Researcher: The target is human UPF0696 protein C11orf68.

Target sequence: EDGFTAEHLAAEAMAADMDPWLVFDARTTPATELDAWLAKYPPSQVTRYGDPGSPNSEPVGWIAVYGQGYSPNSGDVQGLQAAWEALQTSGRPITPGTLRQLAITHHVLSGKWLMHLAPGFKLDHAWAGIARAVVEGQLQVAKVSPRAKEGGRQVICVYTDDFTDRLGVLEADSAIRAAGIKCLLTYKPDVYTYLGIYRANRWHLCPTLYESRFQLGGSARGSRVLDRANNVELT

Starting binder sequence: SPEEIREEIEELLEKAEELLEEAEKLFKEGVDPRKARELLMEVFKLLWEALRLAEKLGNRELLERAWELIRRAWQLLLKFRELLK

Modeller: All structures and binding effects here come from computation rather than measurement.

Researcher: The binder's F80, on helix 3, grazes the target's M18. Does F80M sacrifice binding strength?

Modeller: No, predicted strength improves greatly. M80 settles against target M18, perhaps because a flexible chain fits better than a rigid ring. Binder E64 also gains a salt bridge to target R202, while binder W74 and L77 reach target L195 and A11, respectively. This becomes the running best.

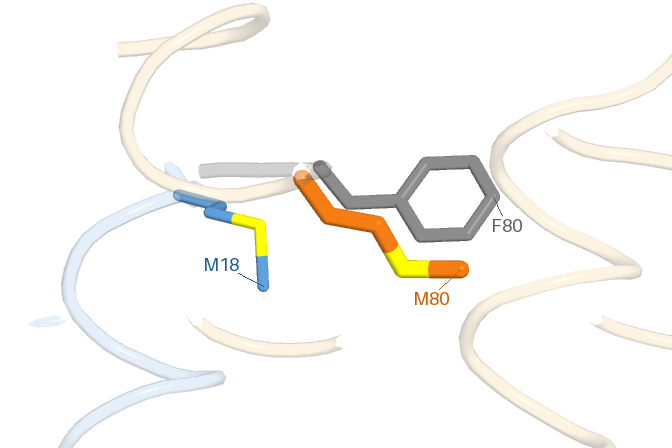
F80M beside target M18, with the old side chain gray, the new one orange and the target blue. In every panel, a dashed line is a polar contact in that particular model; the text follows the consensus of the predictions, so the two can differ.

Researcher: On binder helix 2, M41 lies against target A11, E12 and A15, and E55 against target F4. Are M41V and E55V tolerated without loss of affinity?

Modeller: No, predicted affinity falls sharply, and no reliable bound arrangement emerges. Valine is short and a poor helix former, which could hurt at either site. Neither edit is kept.

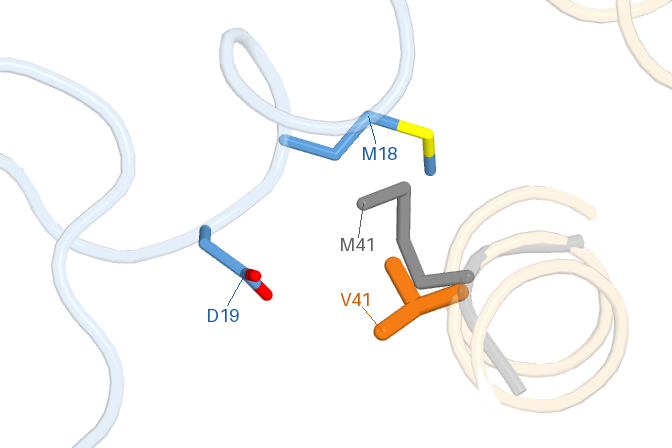
M41V with target M18 and D19, the old binder overlaid on the new pose.

Researcher: On binder helix 3, R72 makes no lasting target contact, and M80 touches target M18. What's the effect of R72E with M80L?

Modeller: Neutral, as modelled. Leucine keeps the contact with target M18, suggesting either hydrophobic chain can serve. Binder L77 trades target A11 for M18, and binder R81 gains a hydrogen bond to target Y194. The running best stands.

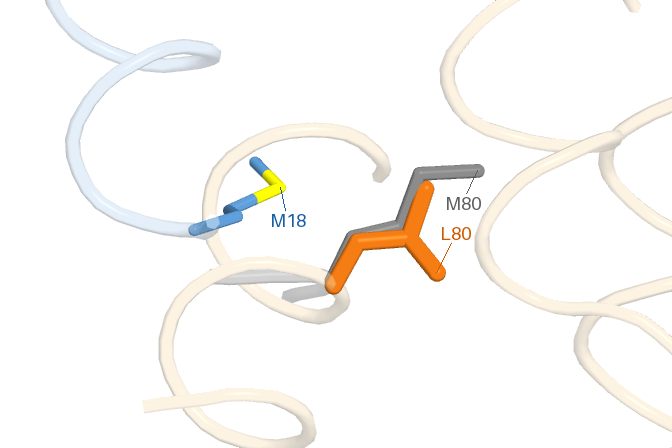
M80L beside target M18.

Researcher: Binder E55 and M80 rest on target F4 and M18, respectively. What do E55L and M80V do to complex formation?

Modeller: It is predicted to be strongly disfavoured, with no dependable pose to interpret. Both rounds making E55 hydrophobic fare badly, but each also shortens an interface methionine to valine, so the cause stays open. Both edits are dropped.

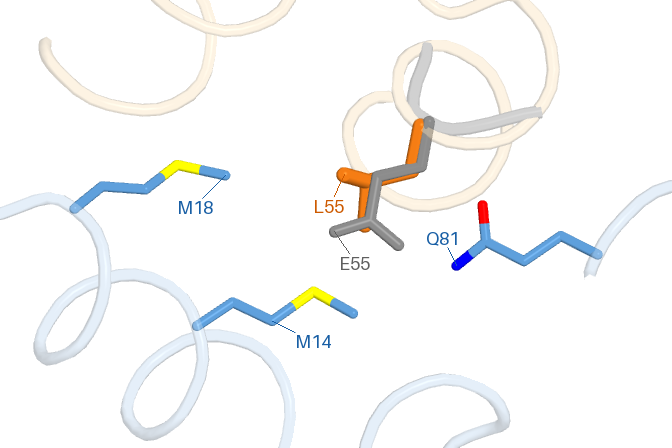
E55L with target M14, M18 and Q81, the old binder overlaid on the new pose.

Researcher: On binder helix 3, K79 brushes target Q81, and M80 sits against target M18. Does K79M with M80L sacrifice binding strength?

Modeller: No, computed strength improves, and both edits enter the running best. L80 holds target M18, now joined by binder L77, while M79 still only brushes target Q81. The earlier neutral round containing M80L hints that K79M matters, though neither edit appears alone and the contacts at 79 offer no explanation.

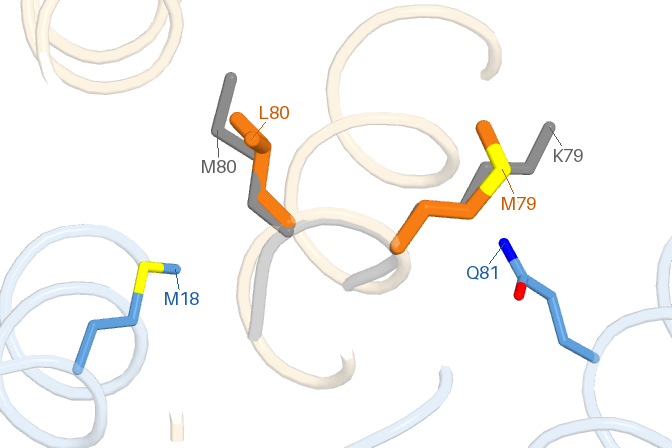
M80L and K79M with target M18 and Q81.

Researcher: Binder L51, on helix 2, leans on target F4, and binder M79 skims target Q81. Are L51F and M79K tolerated without loss of affinity?

Modeller: No, a large loss is predicted, so neither is kept. Neither new residue holds a steady contact. Binder W48 also loses target F4, and binder R71 loses its salt bridge to target E85. The larger ring may fit poorly beside F4, but M79K could share the blame.

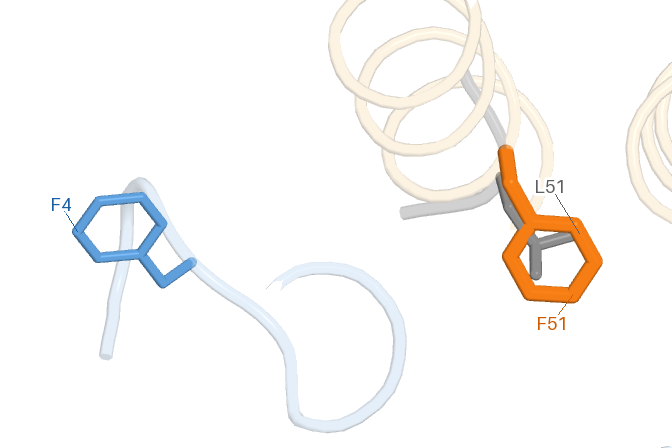
L51F beside target F4.

Researcher: On binder helix 3, E64 forms a salt bridge with target R202, and M79 lightly touches target Q81. What's the effect of E64S with M79K?

Modeller: Negative, by prediction. The short, uncharged serine gives up the bridge, while K79 still grazes target Q81. Losing either the charge pair or the methionine may be responsible. The running best is unchanged.

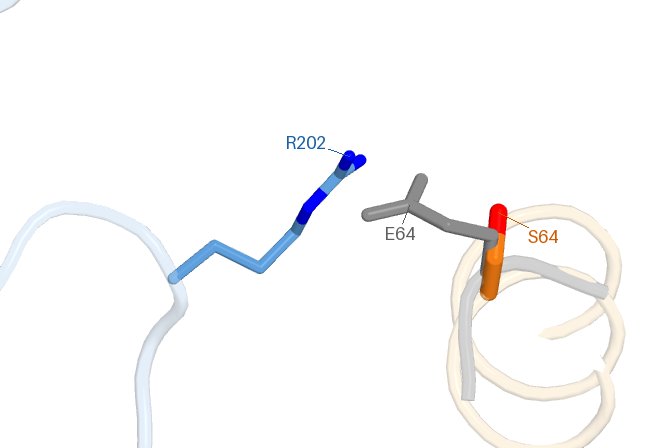
E64S beside target R202.

Researcher: The binder's terminal K85 has glancing contact with target D17 and S74, as binder M79 does with target Q81. Predict the outcome of M79K and K85W for complex formation.

Modeller: It is predicted to be disfavoured, and both are discarded. W85 only skims target D17 and W21, and binder E64 loses its bridge to target R202. All three rounds restoring K79 do worse, suggesting methionine suits that site better, although each includes another edit.

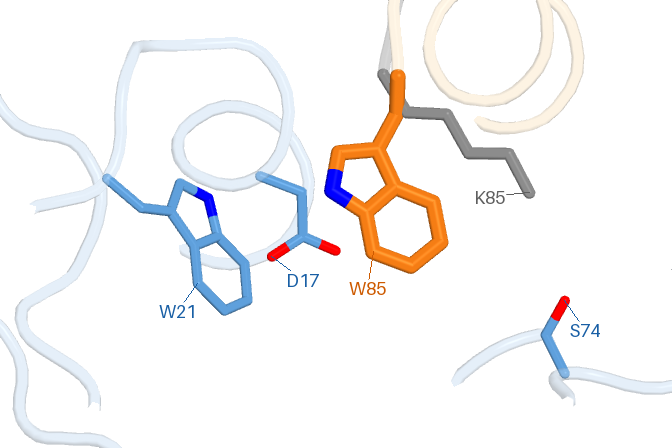
K85W with target D17, W21 and S74.

Researcher: Binder L19, on helix 1, and I70, on helix 3, have no stable target contacts. Binder Q75, also on helix 3, touches target Q81 and E85, with a backbone hydrogen bond to Q81. Do L19K, I70V and Q75H sacrifice binding strength?

Modeller: No, strength is expected to improve, and all three carry forward. H75 rests on target Q81, while K19 and V70 stay off the interface. Binder K45 now touches target H8, binder W48 hydrogen-bonds to it, and binder W67 reaches target F4. A subtle reseating may explain the gain, but no single edit can take credit. Binder E64 loses its bridge here too, so that pairing looks dispensable.

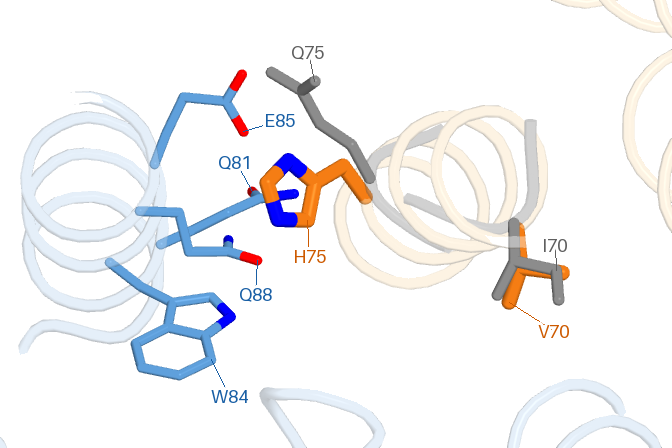
Q75H and I70V with target Q81, W84, E85 and Q88.

Researcher: On binder helix 3, H75 contacts target Q81, and L77 contacts target A11, M14 and M18. Are H75Y and L77W tolerated without loss of affinity?

Modeller: Yes, with predicted affinity about unchanged. The pose shifts. Y75 lies against target Q81, E85 and L195 and hydrogen-bonds to target W84 and the L195 backbone. W77 keeps target M18 and hydrogen-bonds to D17, but leaves A11 and M14. Gains and losses may cancel, and the running best stays.

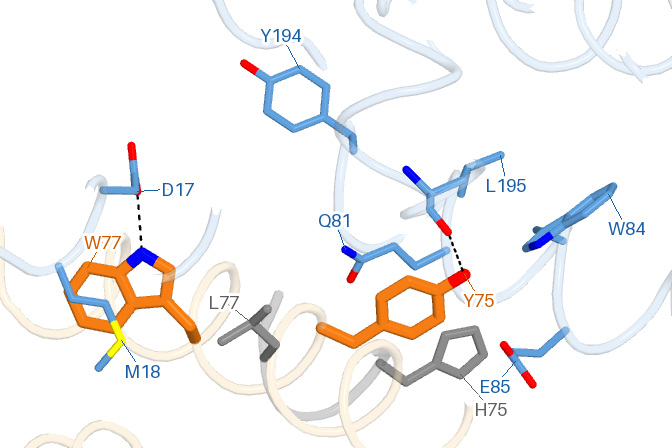
H75Y and L77W with target D17, M18, Q81, W84, E85 and L195.

Researcher: Binder R71, on helix 3, pairs with target E85 and touches Q88, but sits near the target's likewise positive R202. Binder H75 meets target Q81. What's the effect of R71Q with H75M?

Modeller: Neutral, as computed. Q71 hydrogen-bonds to target Q88 and R202, while M75 contacts target Q81, W84 and L195. Reduced repulsion and new contacts plausibly offset the lost salt bridge. Neither edit is adopted.

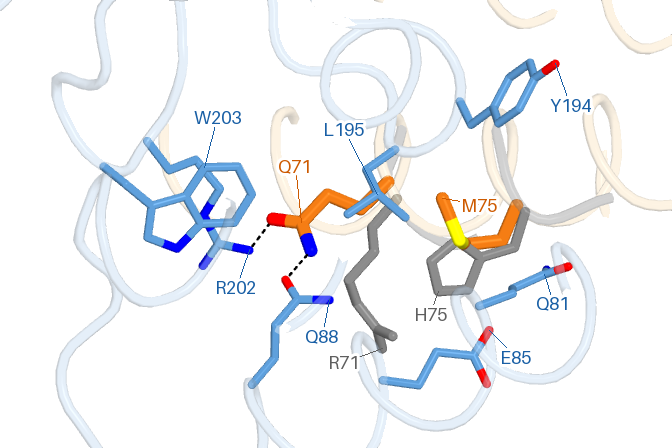
H75M and R71Q with target Q81, E85, Q88, L195, R202 and W203.

Researcher: Binder L84 ends helix 3 against target M18, and binder H75 adjoins target Q81. How do H75M and L84Y affect complex formation?

Modeller: They are predicted to leave it essentially unaffected. M75 now touches target E85, and Y84 only grazes target M18, so close packing at this helix end may matter little. The running best remains.

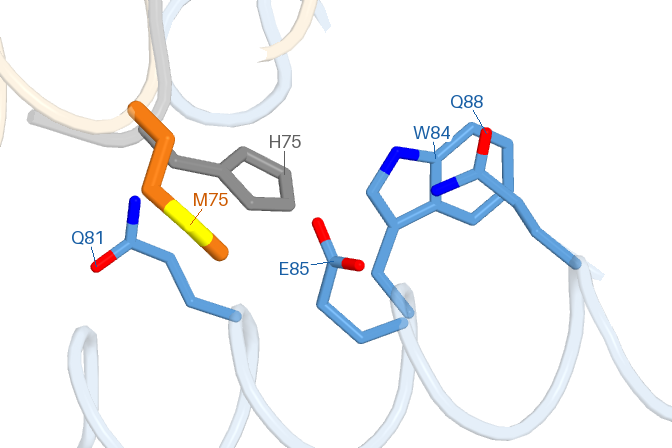
H75M with target Q81, W84, E85 and Q88.

Researcher: On binder helix 3, L78 nestles among target M14, V77, Q81 and Y194, and H75 also touches Q81. Does H75M with L78V sacrifice binding strength?

Modeller: Yes, a great deal of predicted strength is sacrificed, so neither is retained. V78 reaches only target Y194, while M75 contacts target Q81 and L195. Since H75M appears in two neutral rounds, L78V is the likelier cause: valine seems too short to fill leucine's place.

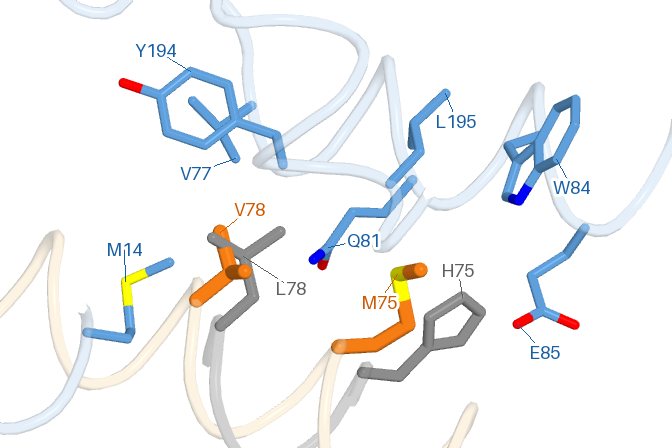
H75M and L78V with target M14, V77, Q81, Y194 and L195.

Researcher: Binder L26, on helix 1, lacks a persistent target contact, as E64 now does, while binder M79 lies against target Q81. Are L26K, E64D and M79R tolerated without loss of affinity?

Modeller: Yes, modelled affinity is about the same. K26 and D64 make no lasting contact, and R79 brushes target Q81. Positive charge alone therefore seems unlikely to explain the K79 results. The running best is kept.

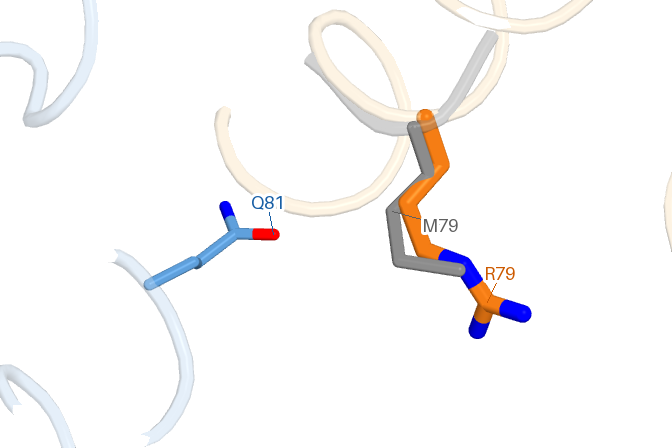
M79R beside target Q81.

Researcher: Which design is best overall?

Modeller: The one carrying L19K, I70V, Q75H, K79M and F80L, which is predicted to bind far better than the start, with a confidently modelled interface.

Final sequence: SPEEIREEIEELLEKAEEKLEEAEKLFKEGVDPRKARELLMEVFKLLWEALRLAEKLGNRELLERAWELVRRAWHLLLMLRELLK

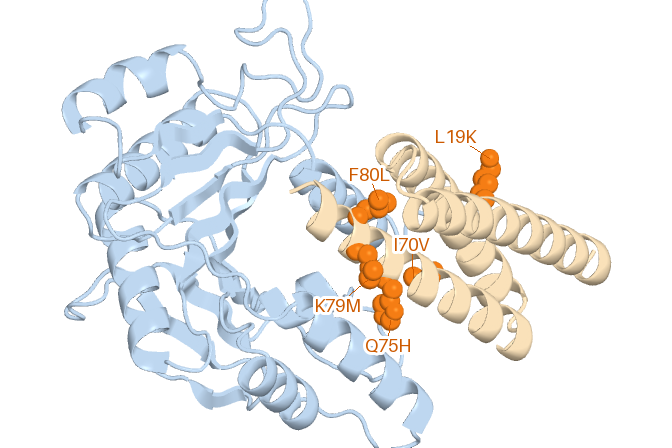
The whole final complex, with the target pale blue, the binder pale orange and side chains that differ from the start as orange spheres.

Researcher: What does this target want from a binder?

Modeller: The predictions favour hydrophobic coverage of target M14, M18 and Y194 from helix 3, using binder W74, L77, a full-length leucine at 78, and leucine or methionine rather than phenylalanine at 80. On helix 2, binder M41 and F44 cover target A11, while binder W48, L51 and E55 gather around target F4. Binder R34 and R37 form salt bridges with target D19, and binder R81 with target D17, though these, like F44, W48 and W74, are never varied.

Binder positions 71, 75 and 84 appear more permissive, and 79 seems to prefer methionine or arginine to lysine. The predictions argue against valine at 41, 78 or 80, phenylalanine at 51 and hydrophobic replacements for E55, although each warning rests on combined edits. They favour preserving snug packing, since extra hydrogen bonds do not reliably raise predicted affinity.